# A helical minibinder against a bacterial AbiEii/AbiGii family protein

The target was a bacterial nucleotidyl transferase of the AbiEii/AbiGii toxin family, possibly a single domain of the full protein. The site was a largely hydrophobic surface formed by several helices and their adjoining loops, with aspartates on one flank and a pair of arginines on another.

Target sequence: MKDFYDLLALSRLFEFDGKLLTQAIRATFERRNTPLPRETPLGLSAAFAEDNEKARQWSAFVGREPLLLRPSNFSAAIIGIAEFVLPPLHACAFDEGFERRWTAGGPWT

Starting minibinder, 73 residues: DDDDDDEEEEILVGLIIAAMAAVLEQSKSNPKQAALFYKFLKEVKKESYKKDRKIIKKKAKKLYKKYKKEGLL

Modelled complex:
């Protein structure tokens, strides 16, 4: 649950230049030998967002941790993370340009 | 037992590291963002990306101290 929170917090707190973010994704995944996914990762899917057991784990995590942000419910958190990461991730996986900008909290414009 | 999460976790960890690197680069031209990012990095708990976070935090601290010395914060 910590990894989902970190992504959500980054998306809420900061703006992003899409060109810089895609450059960083390519460099990071190559350095770590992580294949770029061409399909939506399961943990960012709609089915995962509706998982009641994961929603309970998220609630417990949020309730225990002194967090910089007050996160949304689990479904909204997964949707927000997917909106943030899937467009630039797709551009990287298919070797496309991505010059949109993320306002803090979104969306890509 | 349920180890198919390892691929998903590596994707998430890579995205976190990449986003932090992007914010660091953008902070070179945005002092208020540099200060907020340094605060974020101090509060991010250790995970499998601890090594990458430590390198990024050191650079973010240097930027923050530079801007504070220059009176931009």

The binder's first helix ran along the site, placing Leu15 among target Leu7, Ile25, Phe29, Val85 and Leu89. Its second helix covered target Leu13, Phe14 and Leu68, and its third reached target Arg31 and Arg32. Every structure and every verdict on binding here was computed rather than measured. Each variant was built on the running best and compared with it.

## Ala22Val/Val23Thr/Lys46Ser

Introduced into the starting binder, Ala22Val/Val23Thr/Lys46Ser improved predicted binding. Val22 kept the alanine's contacts with target Phe16 and Leu21 and added Leu20, while Thr23 stayed on target Phe14 but left Phe16. In the binder's loop, Lys46 had had no steady partner, whereas Ser46 hydrogen-bonded to target Asp3, as did the nearby binder Ser48. Either the added packing or the new hydrogen bonds could have helped. All three substitutions were carried forward.

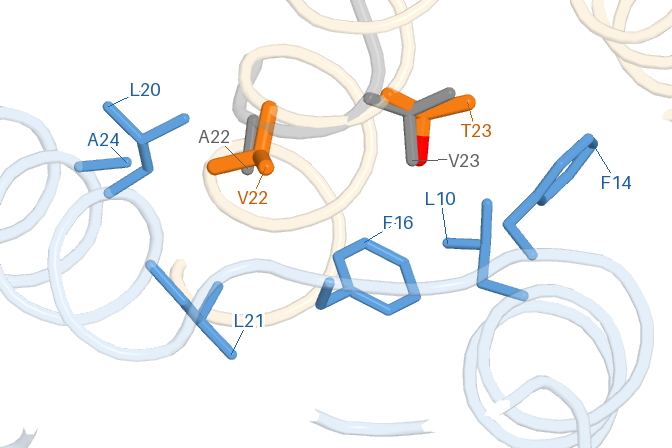
Ala22Val and Val23Thr beside target Phe14, Phe16, Leu20 and Leu21, with old side chains gray, new ones orange and target residues blue. Only one of the repeated predictions is pictured each time, with dashes for its possible hydrogen bonds; the text follows the consensus of the predictions, so the two can differ.

## Ile11Val/Val22Trp/Gln33Leu

With Ile11Val/Val22Trp/Gln33Leu, predicted binding went down. Trp22 lost target Leu21 and lay against Glu15 and Asp17, suggesting that the indole was too large for the valine's place. Val11 exchanged target Pro41 for Phe29, Leu33 remained on target Phe14, and binder Leu15 lost target Leu7. No one substitution could be blamed, and none was kept.

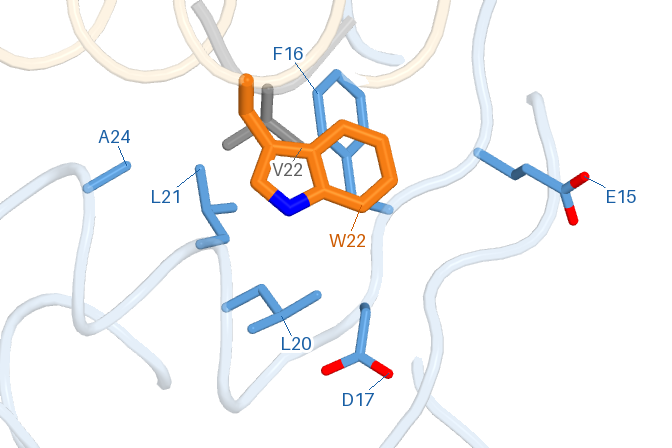
Val22Trp with target Glu15, Phe16, Asp17, Leu20 and Leu21.

## Val22Ala

The reversion Val22Ala was evaluated alone, and the prediction was neutral. Alanine still touched target Phe16 and Leu21, and binder Glu25 took over the contact with target Leu20. The earlier gain therefore probably owed more to Thr23 or Ser46. The running best retained Val22.

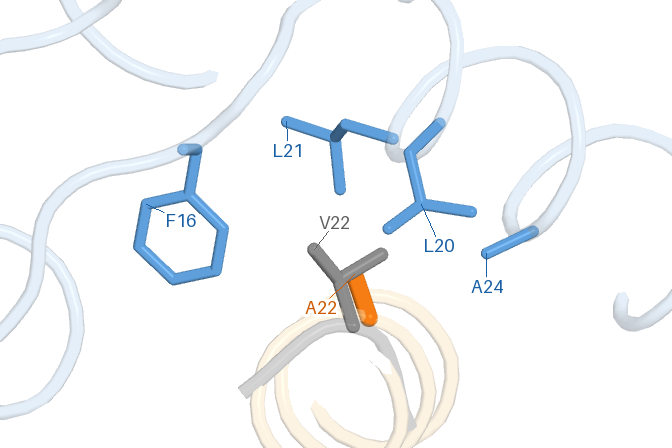
Val22Ala with target Phe16, Leu20, Leu21 and Ala24.

## Glu9Lys

The outcome of Glu9Lys for modelled engagement of the target was no change. Glu9 had sat close to the like charge of target Asp3, and lysine turned that into a salt bridge. Such pairs often earn little when water competes for both charges, which may have been the case here. Glu9 stayed.

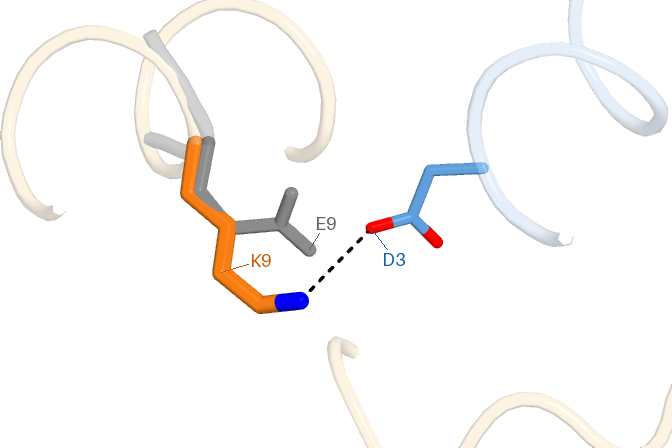
Glu9Lys beside target Asp3.

## Glu9Asp/Leu36Met/Tyr49Phe

The model said that Glu9Asp/Leu36Met/Tyr49Phe left the interface about as strong as before. Asp9 remained a like charge near target Asp3, and Met36 held target Phe14 but lost Leu13. Without the hydroxyl, Phe49 could not hydrogen-bond to target Asp6. That bond seemed dispensable, although new packing along the binder's first helix may have compensated. The variant was not adopted.

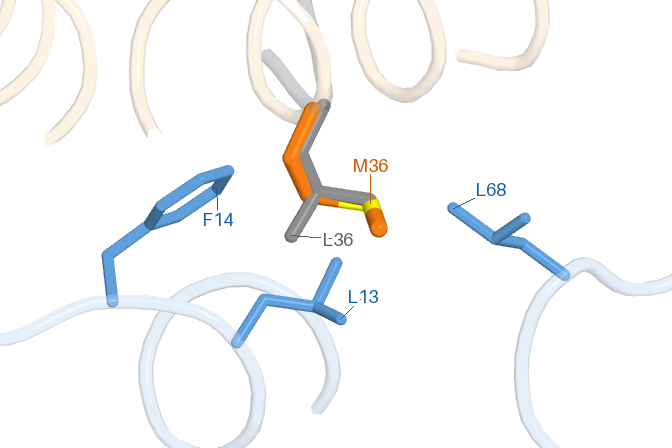
Leu36Met with target Leu13, Phe14 and Leu68.

## Ile11Leu/Leu12Ile/Gln26Ile

In this binder, Ile11Leu/Leu12Ile/Gln26Ile was a neutral change for predicted binding. Leu11 added target Phe29 while keeping Pro37 and Pro41, and Ile12 reached target Asp3 and Leu7 as well as Phe4. Ile26 gave up the glutamine's hydrogen bonds to the backbone of target Glu15 and Asp17. Gains and losses may have cancelled, or each may have been small. The running best stood.

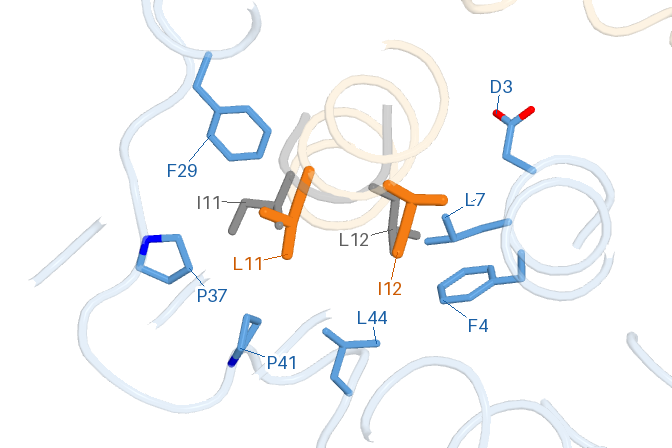
Ile11Leu and Leu12Ile among target Asp3, Phe4, Leu7, Phe29, Pro37 and Pro41.

## Gln33Lys/Phe37Val

For Gln33Lys/Phe37Val, the direction of computed binding was downward. Both original side chains had rested on target Phe14. Lys33 left it for a salt bridge with target Glu15, while Val37 still touched it with a much smaller side chain. Thinner cover of that ring was a plausible cause, though binder Leu15 also lost target Leu7. The pair was dropped.

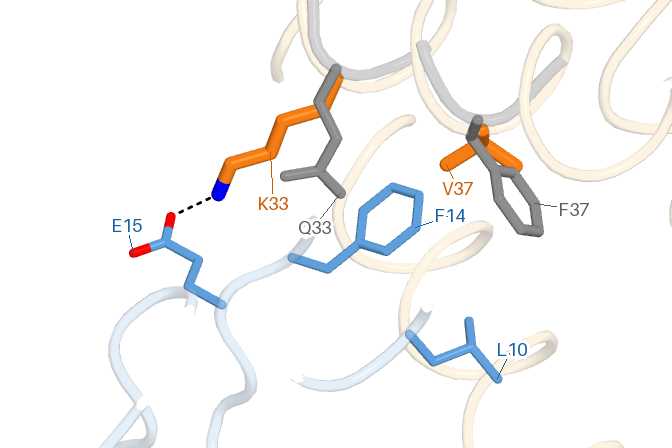
Gln33Lys and Phe37Val with target Leu10, Phe14 and Glu15.

## Ala18Lys/Leu36Val

When Ala18Lys/Leu36Val was evaluated, the prediction was strongly unfavorable. Ala18 had fitted against target Ala24 and Ile25. Lysine lay instead on target Thr28, with its positive charge near Arg32, and Val36 lost target Leu13. Since losing that contact had been tolerated in the Met36 variant, bulk and charge at position 18 were the likelier cause. Neither substitution was kept.

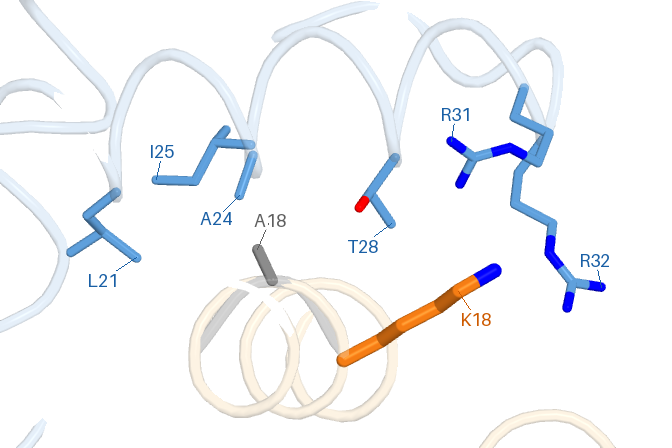
Ala18Lys with target Ala24, Ile25, Thr28 and Arg32.

## Asp52Pro

Asp52Pro brought no real change in predicted engagement. The aspartate had formed salt bridges with target Arg31 and Arg32, whereas proline made no lasting contact. As at binder position 9, charge pairing appeared to count for little. Asp52 remained in the running best.

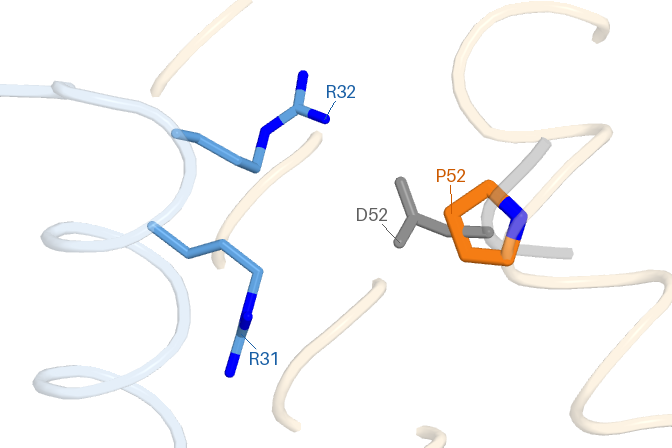
Asp52Pro with target Arg31 and Arg32.

## Ala18Asn/Val22Met/Phe40Lys

According to the model, Ala18Asn/Val22Met/Phe40Lys greatly weakened the interface. Phe40 had spanned target Ala9, Leu10, Leu13, Phe14 and Leu68, of which lysine retained only Phe14. Asn18 shifted to target Thr28 and Met22 to target Ala24. The whole binder sat differently, so these were more than local adjustments. Putting polar groups at two nonpolar contacts probably undermined the original fit, and the variant was discarded.

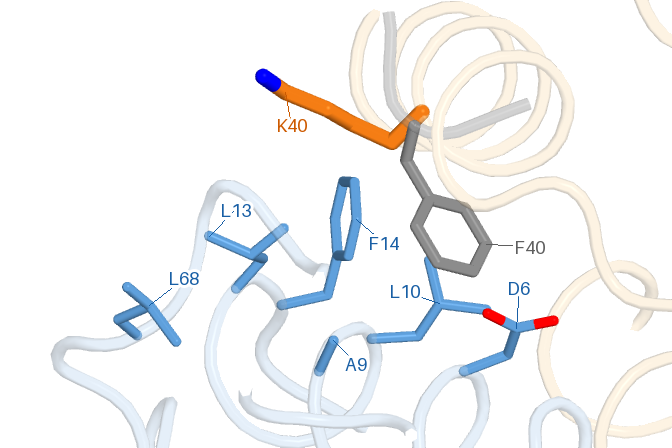
Phe40Lys with target Ala9, Leu10, Leu13, Phe14 and Leu68.

## Glu43Met

Introduced by itself, Glu43Met was an improvement for predicted binding. Glutamate had touched only target Leu68, while methionine lay against both Leu67 and Leu68. A flexible, nonpolar side chain presumably suited these loop leucines better than a carboxylate did. Met43 joined the running best.

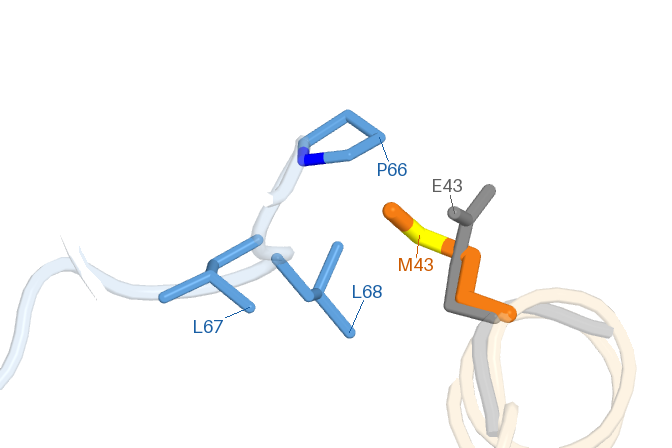
Glu43Met beside target Pro66, Leu67 and Leu68.

## Ile11Val/Ile16Leu

Modelled binding fell with Ile11Val/Ile16Leu. Val11 again traded target Pro41 for Phe29, and Leu16 added target Asp6 to the isoleucine's contacts with Asp3 and Leu7. Binder Leu15 once more lost target Leu7. Even conservative changes may thus have disturbed the seating of the helix. Both variants containing Val11 fared worse, but neither isolated it. The pair was not retained.

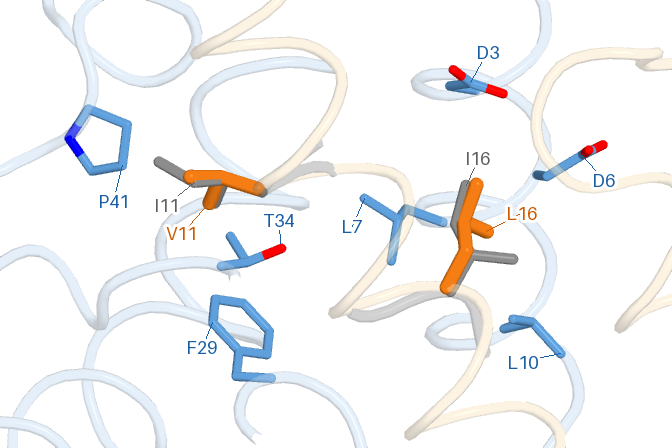
Ile11Val and Ile16Leu with target Asp3, Asp6, Leu7, Phe29 and Pro41.

## Glu8Gln/Ala19Tyr/Gln33His

The computed verdict on Glu8Gln/Ala19Tyr/Gln33His was unfavorable. Tyr19 kept the alanine's contacts with target Phe16 and Phe84, added Leu21 and Val85, and hydrogen-bonded to the Phe84 backbone. Against that, Gln8 lost target Leu42, His33 moved from target Phe14 to Glu15, and binder Leu15 lost target Leu7. The large ring may have gained its contacts at the expense of the neighboring fit, though the other substitutions could also have been responsible. None was carried forward.

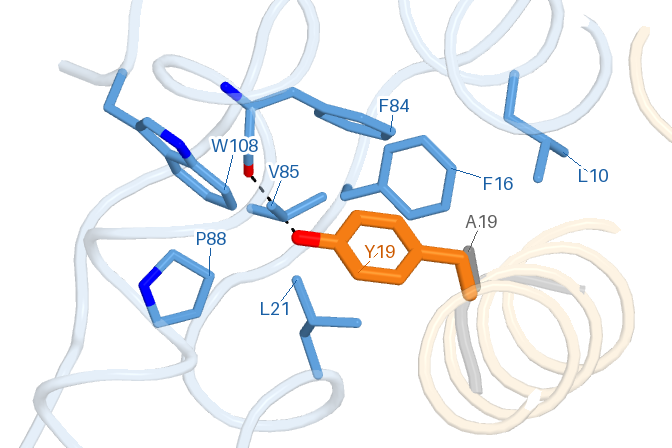
Ala19Tyr among target Phe16, Leu21, Phe84 and Val85.

## Thr23Ile

The predicted outcome of Thr23Ile was no change in engagement. Isoleucine kept target Phe14 and recovered Phe16, but other binder residues lost contacts with target Leu13, Leu20 and Phe84. Thr23 stayed, although its hydroxyl seemed unnecessary. This pointed indirectly to Ser46 as the source of the first gain, but Lys46Ser was never tried alone.

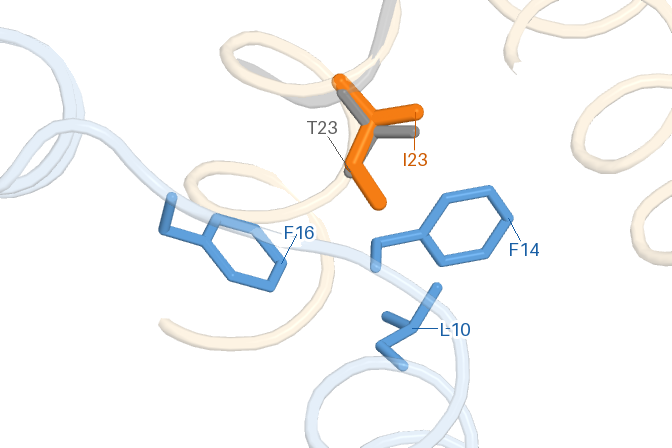
Thr23Ile with target Leu10, Phe14 and Phe16.

## Asp4Tyr/Glu8Val

In the model, Asp4Tyr/Glu8Val strengthened the interface. Glu8 had hydrogen-bonded to the backbone of target Leu42 and Gly43; valine instead packed against both and reached target Phe4. Tyr4 only grazed target Phe48, where Asp4 had had no steady partner, and binder Glu10 gained a hydrogen bond to target Thr34. Nonpolar packing may have suited this patch better, and removing two acids may also have eased repulsion from the target's aspartates. Both substitutions entered the running best.

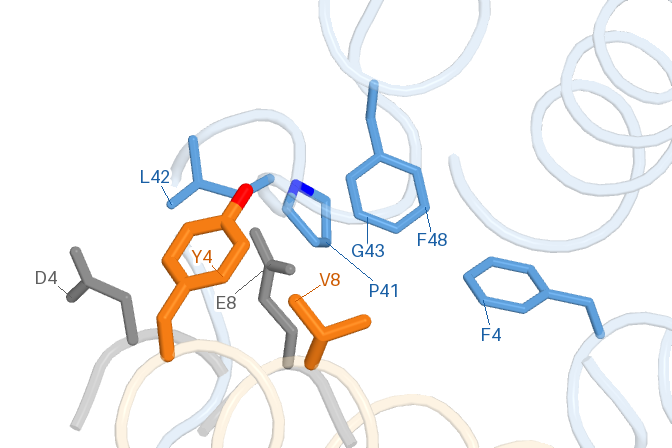
Glu8Val and Asp4Tyr with target Phe4, Leu42, Gly43 and Phe48.

## Tyr4Met

On that background, Tyr4Met was a setback for predicted binding. Methionine settled against target Leu42, whereas tyrosine had merely brushed target Phe48, so the contacts did not explain the loss. The comparison did suggest that position 4 mattered beyond simply being uncharged. Tyr4 was kept.

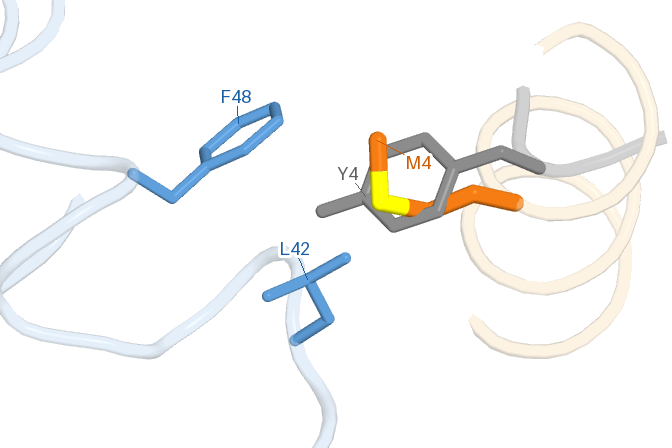
Tyr4Met with target Leu42 and Phe48.

## Leu12Trp

Leu12Trp sent predicted binding sharply downward. Leucine had lain against target Asp3 and Phe4, while tryptophan touched target Phe4, Leu7, Pro41, Gly43 and Leu44. Around it, binder Val8 lost target Gly43, binder Glu10 lost its hydrogen bond to target Thr34, and binder Leu15 lost target Leu7. Isoleucine had been tolerated here in an earlier combination, so the indole's size probably wedged the helix out of place. Leu12 stayed.

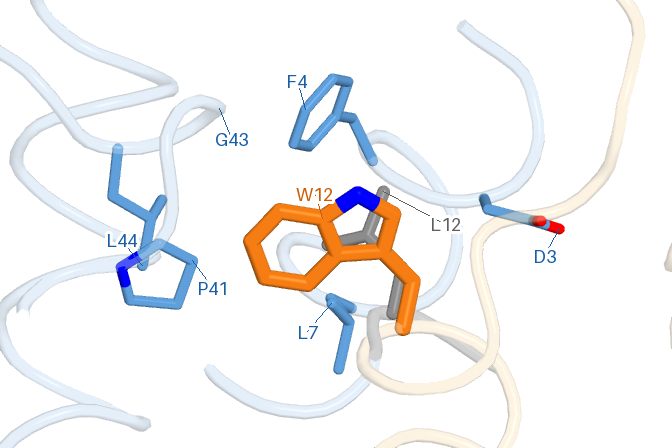
Leu12Trp among target Phe4, Leu7, Pro41, Gly43 and Leu44.

## Gln33Val

Gln33Val was assessed for its effect on binding, and the computed call was neutral. Valine touched target Phe14 as glutamine had, and no other contact changed. The amide seemed unnecessary, hinting that the earlier losses involving position 33 came from the accompanying substitutions or, for lysine and histidine, from leaving that ring. Gln33 was retained.

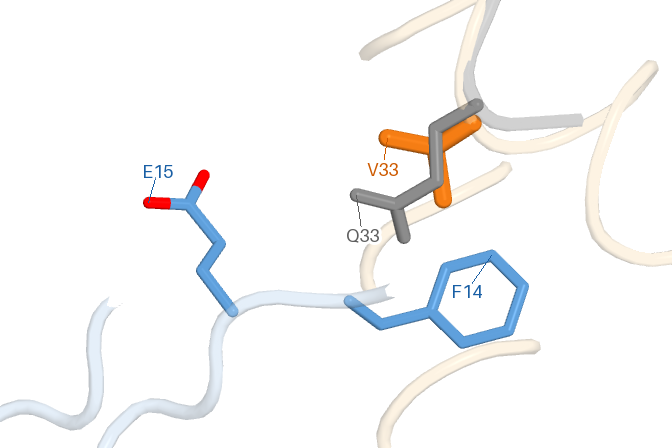
Gln33Val beside target Phe14 and Glu15.

## Ile16Trp/Lys39Leu/Lys45Arg

The outcome of Ile16Trp/Lys39Leu/Lys45Arg was a large loss in predicted engagement. Trp16 kept target Asp6 and Leu7 but lost Asp3, while Arg45 touched target Lys2 as the lysine had. Leu39 no longer reached target Leu68, binder Phe40 lost it too, and binder Met43 lost target Leu67. Bulk at position 16 may have pushed the second helix away from that loop, although Lys39Leu could have contributed directly. The variant was set aside.

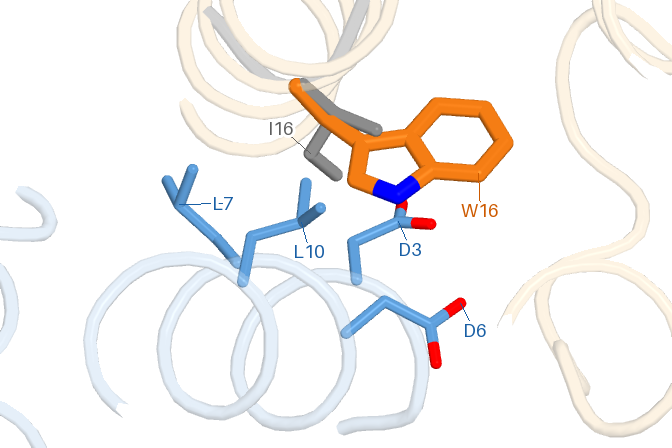
Ile16Trp with target Asp3, Asp6, Leu7 and Leu10.

## The resulting design

The overall best carried Asp4Tyr/Glu8Val/Ala22Val/Val23Thr/Glu43Met/Lys46Ser. Its predicted binding was far better than that of the starting design, and its interface was modelled with confidence.

Final sequence: DDDYDDEVEEILVGLIIAAMAVTLEQSKSNPKQAALFYKFLKMVKSESYKKDRKIIKKKAKKLYKKYKKEGLL

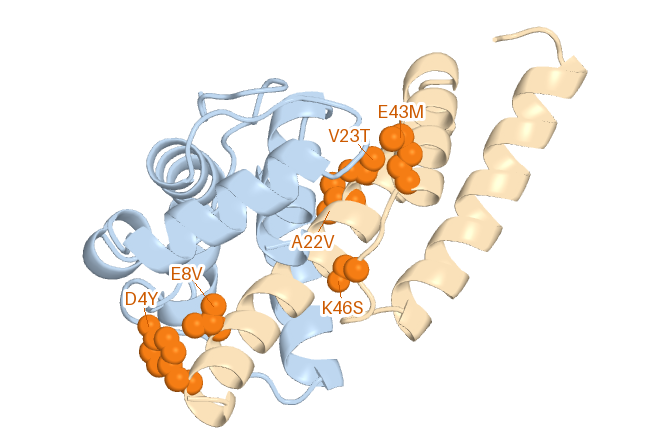
The whole final complex, with the target pale blue, the binder pale orange and the side chains that differ from the start as orange spheres.

## What this target wanted from a binder

The predictions favored a closely seated hydrophobic first helix, with medium aliphatic side chains at binder positions 11, 12, 15 and 16 and alanines at 18 and 19. Binder Leu15 was never substituted, but every variant in which it lost target Leu7 fared worse. On the second helix, they favored keeping Phe37 and Phe40 over the patch around target Leu10, Leu13 and Phe14, although this evidence, like that for the alanines, came from combined substitutions.

The predicted gains came mostly at the edges: methionine at binder position 43 against target Leu67 and Leu68, tyrosine at 4 together with valine at 8 near target Phe4 and Leu42, and probably serine at 46 as a hydrogen-bond partner for target Asp3. Binder positions 22, 23 and 33 tolerated modest nonpolar replacements, and making a salt bridge at 9 or removing those at 52 changed little.

The predictions argued most directly against tryptophan at binder position 12. Less directly, they argued against large rings at 16, 19 and 22, larger polar residues at 18, and a charge at 40. Bulky side chains often added contacts of their own while their neighbors lost theirs, and the modelled interface did best when its center was preserved and its rim was better matched.